Scientist: The target is a DUF551 domain-containing protein, possibly just one domain of it: MNEWISVTERLPEHEYGESTDVLTVDLYGVMRVLYFDGSNWCWLNGEPLVTIRVAPITHWMSLPNIPGDELTKEV

The starting antibody Fv, numbered sequentially along each chain, is: VH: EVQLVESGGGLVQPGGSLRLSCAASGFTFKLHDMHWVRQAPGKGLEWVAYINAFIGSTSYADSVKGRFTISADTSKNTAYLQMNSLRAEDTAVYYCARLMRNYKNSGGRALDYWGQGTLVTVSS VL: DIQMTQSPSSLSASVGDRVTITCRASQSVGRWLAWYQQKPGKAPKLLIYSAKRLQSGVPSRFSGSRSGTDFTLTISSLQPEDFATYYCQQDTDENRPTFGQGTKVEIK

Backbone model:
């Protein structure tokens, strides 16, 4: 069962400077897939969020694992 | 365990043809892009081509476009590089390599496993 | 195509030295940069992907960093087995992959 984790409670583990990719939500309910680099929330291409237009990220949770080998059977 | 084994290298005259094979095992072949990368004697690495076996899309370096064809047979877990109109500058060790897949949402685009390489020599 | 320029082309260092190799992209590649190690007569081996992420099984003395289009590979304490040539490579989804020209690390 996935639960939202408050950024004030804890941040995603970022050993070696970057977390895994996670689902985030901001104060206005906008969800994004981002990672944390120890200082900033970042887009998956490595660019930090532009803070002037972005509401604070308030919560995050782990993403589900990607689909396994069953993709090859549905093609 | 992941294995990639290249074969089909050898000595060929300019203008000739060879087909390289890359036999894959230990992973779900169709879910990984397969690349060919070559290295001329004493030189650096040069990307040659890739194939996405899931949708069949391909891409080639300008130096080989029109002469080389990458393909895959997913029933045999094998990628191929058909090399036509070979030139002396195509002399190299040819490696196959797979593109990593991000099962743990760790994000990456890199060649995580490589074969041992097969030597192609184009000489009169 | 995106040009990747490595420096230095070669270096000599002693066991225990901190070694830094740089790679500059001719345009933005985001974080989509990998570092490979190649020993003579062997296939390349992936060390670092996504600029800073350590591949499984790679010793923690290897690390990567990014500042804009400038990337570094650092070996915090050079070991005898680190004698090799190191390559950077970009692979964005909008461009064909390209490698830097390589940096040969020789142990004094």
């Amino acid at each position: 069962m996935n639960e939202w984790i408050s950024v004030t409670e804890r941040l995603p583990e970022h050993e070696y400077g970057e977390s895994t990719d996670v689902l985030t939500v901001d104060l206005y309910g906008v969800m994004r897939v981002l990672y944390f680099d120890g200082s900033n929330w970042c887009w998956l291409n490595g660019e930090p969020l532009v803070t002037i237009r972005v509401a604070p990220i308030t919560h995050w949770m782990s993403l589900p694992n990607i689909p396994g080998d069953e993709l090859t059977k549905e093609v | 365990e992941v294995q990639l084994v290249e074969s089909g290298g050898g000595l060929v005259q300019p203008g000739g043809s060879l087909r390289l094979s890359c036999a894959a095992s230990g992973f779900t072949f169709k879910l990984h892009d397969m690349h060919w990368v070559r290295q001329a004697p004493g030189k650096g690495l040069e990307w040659v081509a890739y194939i996405n076996a899931f949708i069949g899309s391909t891409s080639y370096a300008d130096s080989v476009k029109g002469r080389f064809t990458i393909s895959a047979d997913t029933s045999k877990n094998t990628a191929y590089l058909q090399m036509n109109s070979l030139r002396a500058e195509d002399t190299a060790v040819y490696y196959c390599a797979r593109l990593m897949r991000n099962y743990k949402n760790s994000g990456g685009r890199a060649l995580d496993y490589w074969g041992q390489g097969t030597l192609v020599t184009v000489s009169s | 195509d995106i040009q990747m320029t490595q420096s230095p082309s070669s270096l000599s260092a002693s066991v225990g030295d901190r070694v830094t190799i740089t790679c500059r992209a001719s345009q933005s590649v985001g974080r989509w940069l990998a570092w490979y190690q190649q020993k003579p007569g062997k296939a390349p081996k992936l060390l670092i992907y996504s600029a800073k992420r350590l591949q499984s099984g790679v010793p923690s003395r290897f690390s990567g960093s990014r500042s804009g289009t400038d990337f570094t590979l650092t070996i915090s304490s050079l070991q005898p087995e680190d004698f090799a040539t190191y390559y950077c490579q970009q692979d964005t989804d909008e461009n064909r992959p390209t490698f830097g020209q390589g940096t040969k690390v020789e142990i004094k």

Colleague: All structures and binding effects here are predictions; none is measured.

Scientist: VH L31 in CDR-H1 rests against target L71 and T72. Is predicted binding diminished by L31->S?

Colleague: Yes, diminished, and the modelled pose is uncertain. Small, polar serine probably cannot replace leucine's hydrophobic contact. The starting design stays.

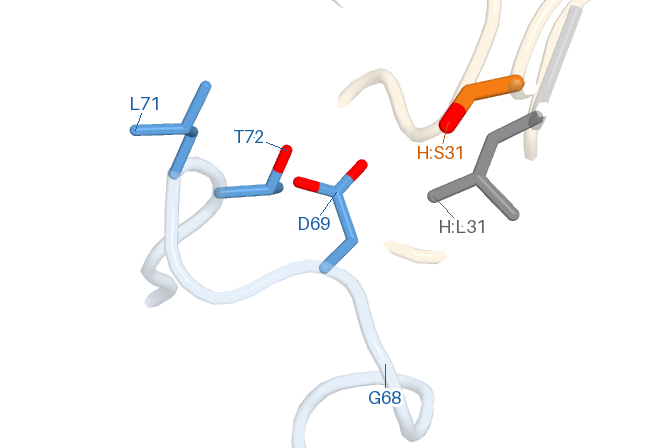
VH L31->S near target L71 and T72, with the old side chain gray, the new one orange and target residues blue. These views use one predicted model apiece and draw its polar contacts as dashes; a bond that most other predictions lack is treated as absent in the text.

Scientist: Next are VH N105->H, VL W32->L and VL R53->H. N105 hydrogen-bonds to the backbone of target D21 and P64, W32 lies against target L44 and N45, and R53 salt-bridges target E18. Does this weaken or strengthen the predicted association?

Colleague: It weakens it, leaving no reliable pose. Losing arginine's charge or tryptophan's broad ring could matter, but the effects cannot be separated.

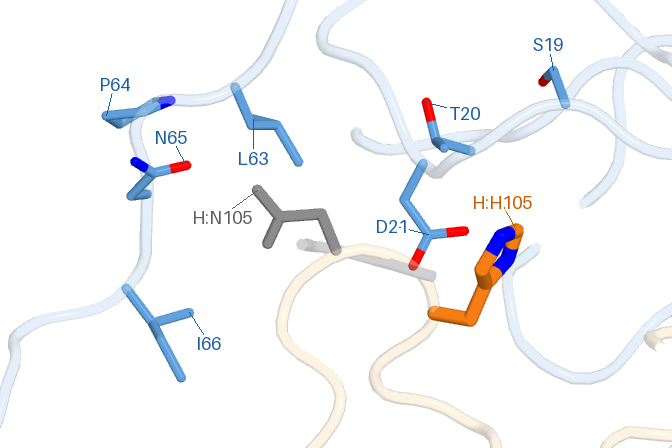
VH N105->H near target D21 and P64, with the variant overlaid on the earlier pose.

Scientist: Take VH T28->L, VH N105->R and VL D91->N. T28 hydrogen-bonds to target D69, N105 holds the same target backbone, and D91 makes no lasting contact. Would this variant be preferred over the start?

Colleague: Yes, it is predicted to bind better and becomes the best design so far. L28 meets target G68 and L71, while R105 keeps the backbone bonds and adds contact with target T20. VH N102 gains a bond to target D21 and VH Y103 reaches target G68 and D69, though VH L31 loses its contacts. More positive charge may suit this acidic surface, but no single mutation can be credited.

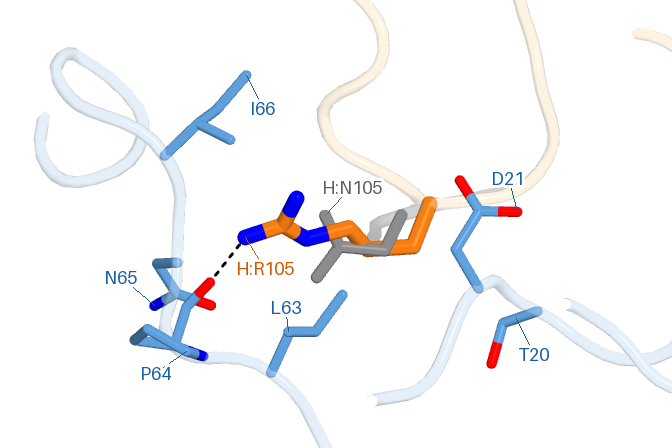
VH N105->R near target T20, D21, L63 and P64.

Scientist: VH K104 in CDR-H3 only grazes target T20. Is K104->R a predicted gain, loss or neutral?

Colleague: A loss, so lysine stays. Arginine touches target L63 and bonds to its backbone, but VH N102 and R105 give up contacts with target D21, and VH Y103 leaves target G68. In this loop, fitting arginine apparently costs its neighbours too much.

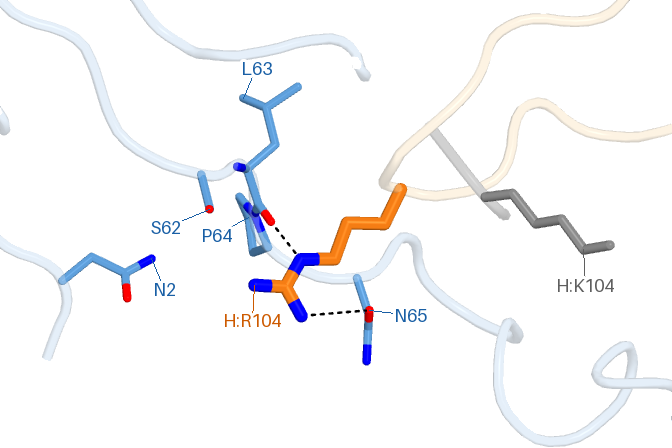
VH K104->R near target L63, P64 and N65, with the old binder overlaid on the new pose.

Scientist: Now combine VH K104->R with VH L28->T and F54->M. K104 skims target T20, L28 touches target G68 and L71, and F54 has no stable partner here. How does predicted recognition change?

Colleague: It worsens greatly, and the pose is unresolved. Removing leucine's hydrophobic contact may compound the cost of arginine.

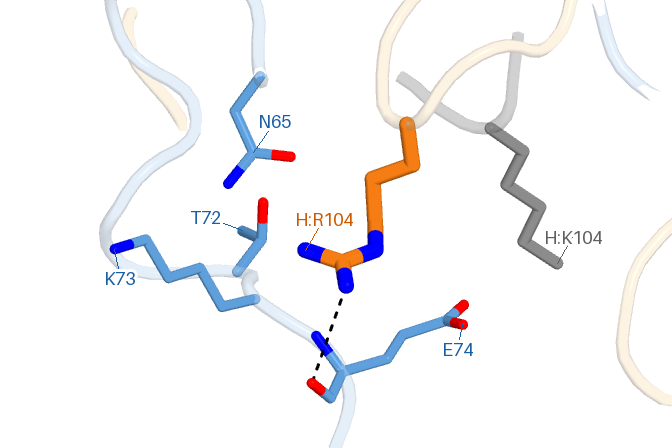
VH K104->R with target N65, T72, K73 and E74.

Scientist: What about VH Y103->F, S106->T and G107->D? Y103 lies along target I66, G68 and D69; the others brush target D21. Is predicted binding diminished?

Colleague: Yes, greatly, with no dependable pose. Aspartate might repel target D21 and restrict a turn that glycine allows, though it is not tested alone.

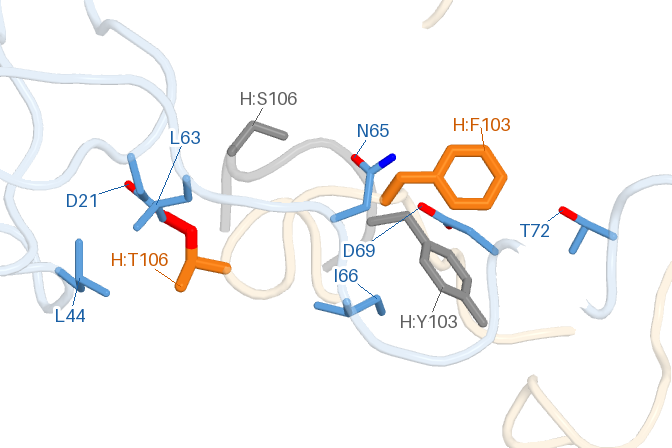
VH Y103->F and S106->T near target D21, I66 and D69.

Scientist: Consider VH N102->F, Y103->I and K104->L. N102 bonds to target D21, Y103 covers target I66, and K104 is just within reach of target T20. Weaker or stronger?

Colleague: Much weaker in the prediction, with the placement in doubt. An entirely hydrophobic stretch probably suits the charged area around target D21 poorly.

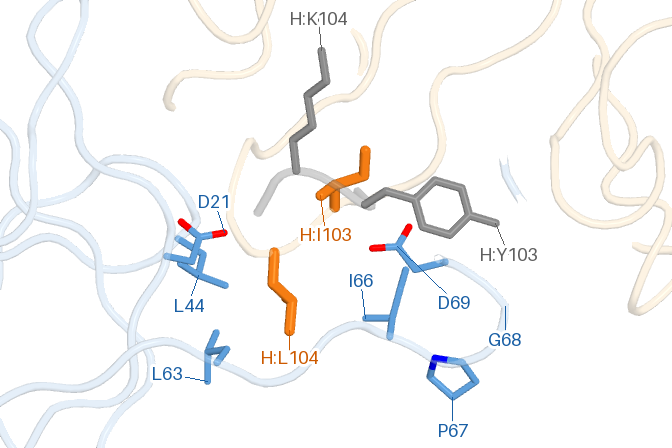
VH Y103->I and K104->L near target D21, L63 and I66.

Scientist: Then VH N102->A, VL W32->Q and VL K52->R. These positions respectively bond to target D21, cover target L44 and N45, and salt-bridge target E18. Is this preferable to the best design so far?

Colleague: No, that design is predicted to bind far better, and the variant has no clear pose. Arginine preserves the charge, so the missing hydrogen-bonding group and aromatic ring are likelier suspects.

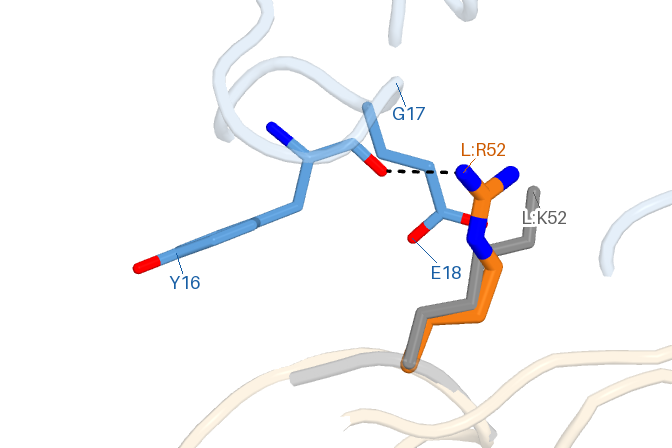
VL K52->R near target Y16, G17 and E18.

Scientist: Next come VH L28->I, R101->N and R105->I. L28 touches target G68 and L71, R101 bonds to the backbone of target P67, and R105 spans target T20, D21, L63 and P64. Gain, loss or neutral?

Colleague: A large predicted loss, without a trustworthy pose. Giving up both arginines plausibly sacrifices reach and attraction to an acidic target.

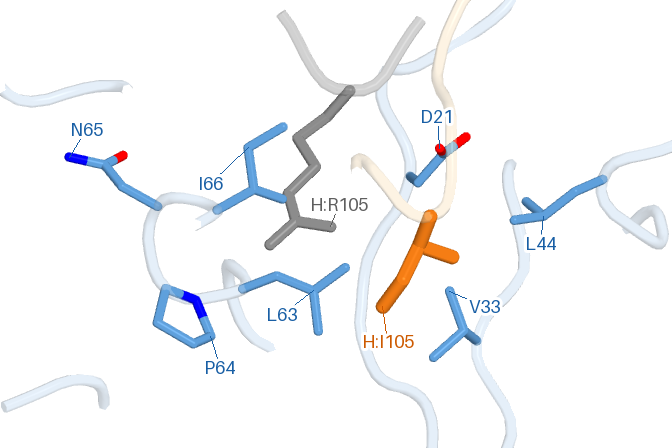
VH R105->I near target D21, L63 and P64, with the variant overlaid on the earlier pose.

Scientist: Take VH K104->R with VH G108->A and VL D93->Y. K104 grazes target T20; the others have no persistent contact. How does recognition change?

Colleague: It is predicted to improve greatly, making this the best design so far. The pose shifts, and R104 bonds to target N65 and the backbone of target D21 and L63. VH K30 now salt-bridges target E70, while VH R101 and R105 bond to the backbone of target L71 and E18, respectively. Earlier contacts with target P67 and G68 go, as does VH N102's bond to target D21.

Scientist: Why does arginine fare differently here?

Colleague: Its context seems to matter. Neither A108 nor Y93 holds the target, so their effect is presumably indirect. Alanine may steady CDR-H3, or removing aspartate may ease repulsion.

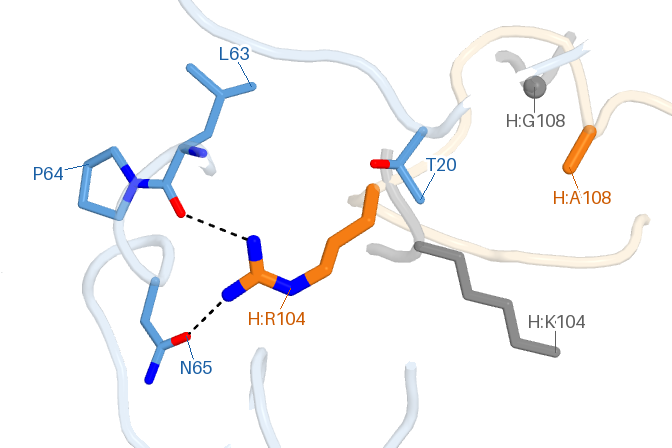
VH K104->R and G108->A with target T20, L63, P64 and N65.

Scientist: From there, try VH R101->K, R105->K and S106->Y. R101 bonds to target L71's backbone, R105 salt-bridges target E18, and S106 bonds to target D21 beside L44. Is predicted binding diminished?

Colleague: Yes, severely, and no pose is convincing. Charge is preserved, so it is evidently not enough. Lysine offers fewer hydrogen-bonding options, and tyrosine may crowd serine's site.

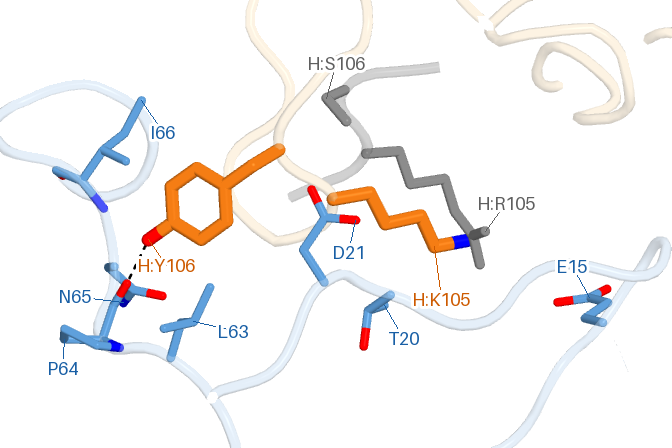
VH R105->K and S106->Y near target E15, T20 and D21.

Scientist: VH F54 in CDR-H2 now leans on target L71. Does F54->G weaken or strengthen the association?

Colleague: It strengthens it in the prediction, giving a new best design so far. Glycine makes no lasting target contact, so the contacts do not explain this. Perhaps removing the ring lets the loop or the target's end segment settle more comfortably.

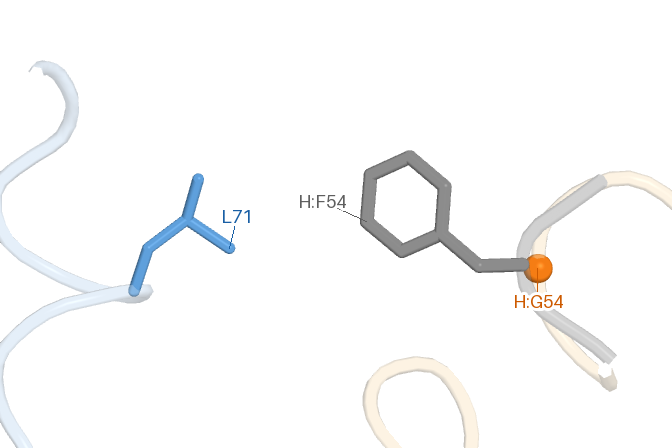
VH F54->G near target L71.

Scientist: VH S106 touches target L44 and bonds to target D21 through both backbone and side chain. Would S106->P be preferred?

Colleague: No, serine is predicted to bind far better, and proline leaves the pose uncertain. Proline lacks both the hydroxyl and the backbone NH, so it probably cannot hold that aspartate.

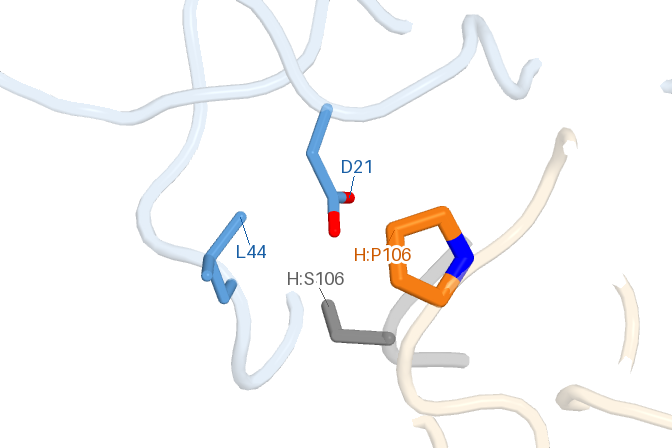
VH S106->P near target D21 and L44, with the variant overlaid on the earlier pose.

Scientist: Now VH L28->R, Y103->F and S106->K. L28 contacts target E74, Y103 bonds to target N65 and lies against I66, T72 and V75, and S106 grips target D21. Gain, loss or neutral?

Colleague: A predicted loss. R28 only skims target E70 and E74. F103 retains much of the packing but loses the N65 bond, and K106 keeps the backbone bond to target D21 but not the side-chain one. VH K30 and R101 also lose polar contacts. Extra positive charge apparently cannot replace well-placed hydrogen bonds.

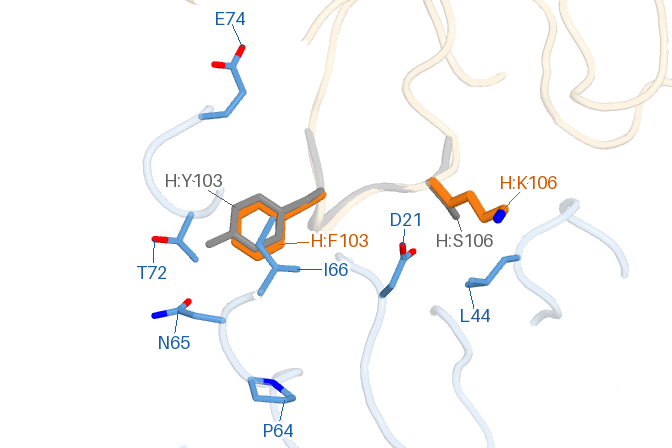
VH Y103->F and S106->K near target D21, L44, N65 and I66.

Scientist: Consider VH R104->N, VH R105->L and VL G30->Q. R104 bonds to target D21, L63 and N65, R105 pairs with target E18, and G30 brushes target N45. How does predicted recognition change?

Colleague: It worsens sharply, with no credible pose. Asparagine is short and leucine nonpolar, so they are unlikely to rebuild the arginines' network.

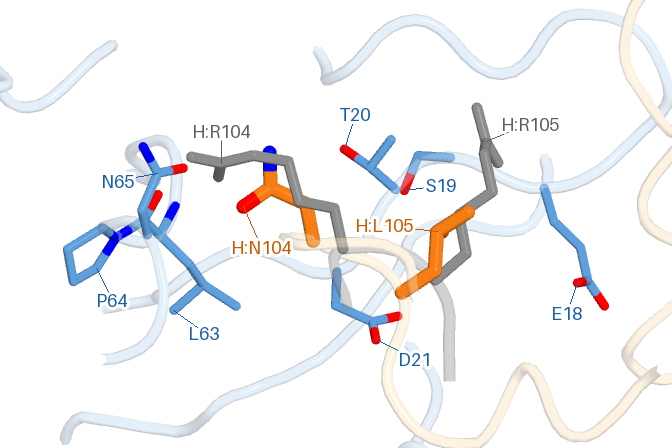
VH R104->N and R105->L near target E18, D21, L63 and N65.

Scientist: What of VH L28->T, I55->V and R105->P? L28 touches target E74, I55 has no regular partner, and R105 engages target E18 and T20. Is predicted binding diminished?

Colleague: Yes, greatly, and the pose is again doubtful. Proline cannot form the salt bridge and may distort CDR-H3, although the other mutations could contribute.

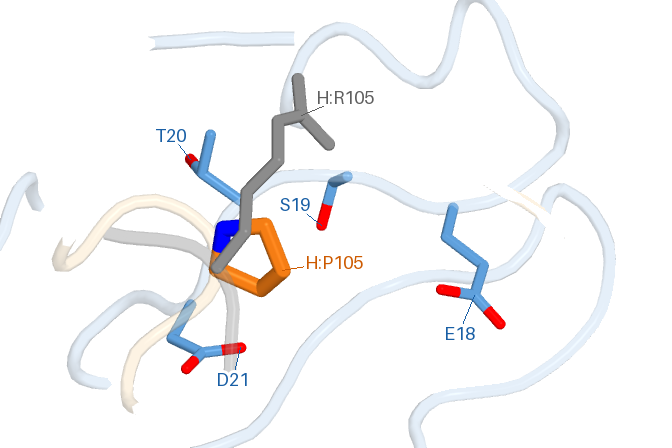
VH R105->P near target E18, S19, T20 and D21.

Scientist: Which design is best overall?

Colleague: The one carrying VH T28->L, F54->G, K104->R, N105->R and G108->A, plus VL D91->N and D93->Y. It has a confident modelled interface and is predicted to bind far better than the start: VH: EVQLVESGGGLVQPGGSLRLSCAASGFLFKLHDMHWVRQAPGKGLEWVAYINAGIGSTSYADSVKGRFTISADTSKNTAYLQMNSLRAEDTAVYYCARLMRNYRRSGARALDYWGQGTLVTVSS VL: DIQMTQSPSSLSASVGDRVTITCRASQSVGRWLAWYQQKPGKAPKLLIYSAKRLQSGVPSRFSGSRSGTDFTLTISSLQPEDFATYYCQQNTYENRPTFGQGTKVEIK

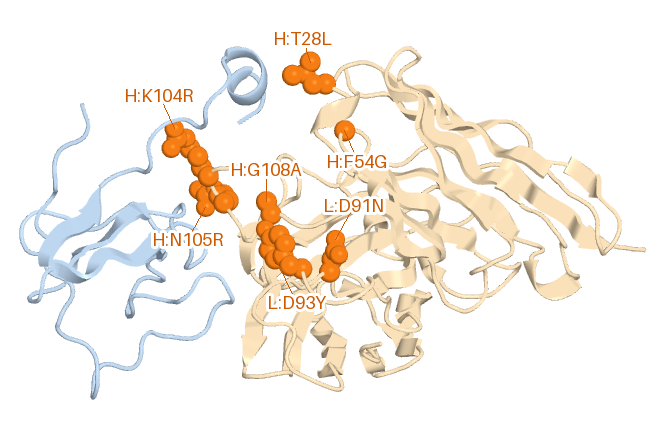
The final complex, with the target pale blue, the binder pale orange and side chains that differ from the start as orange spheres.

Scientist: What does this target want from a binder?

Colleague: The predictions favor precisely placed positive charges and hydrogen-bond donors, centred on CDR-H3. That means arginine at VH 104 for target D21, L63 and N65, alongside VH A108 and VL Y93; arginine at VH 105 for target E18; and serine at VH 106 for target D21. Tyrosine at VH 103 both bonds to target N65 and covers I66.

Along the target's end segment, they favor VH R101 for backbone bonds, K30 for target E70, H32 and L28 for target E74, and hydrophobic L31 for target L71. VH 54 does better as glycine than phenylalanine.

On the light chain, VL R31, R53 and R66 pair with the target's acidic E15, E18, D21 and E47, while VL W32 covers target L44 and N45, though none is tested alone.

The predictions disfavor proline at VH 106 and, less certainly because the mutations come in groups, bulk at that position, acidic or heavily hydrophobic CDR-H3 substitutions, and replacing that loop's arginines.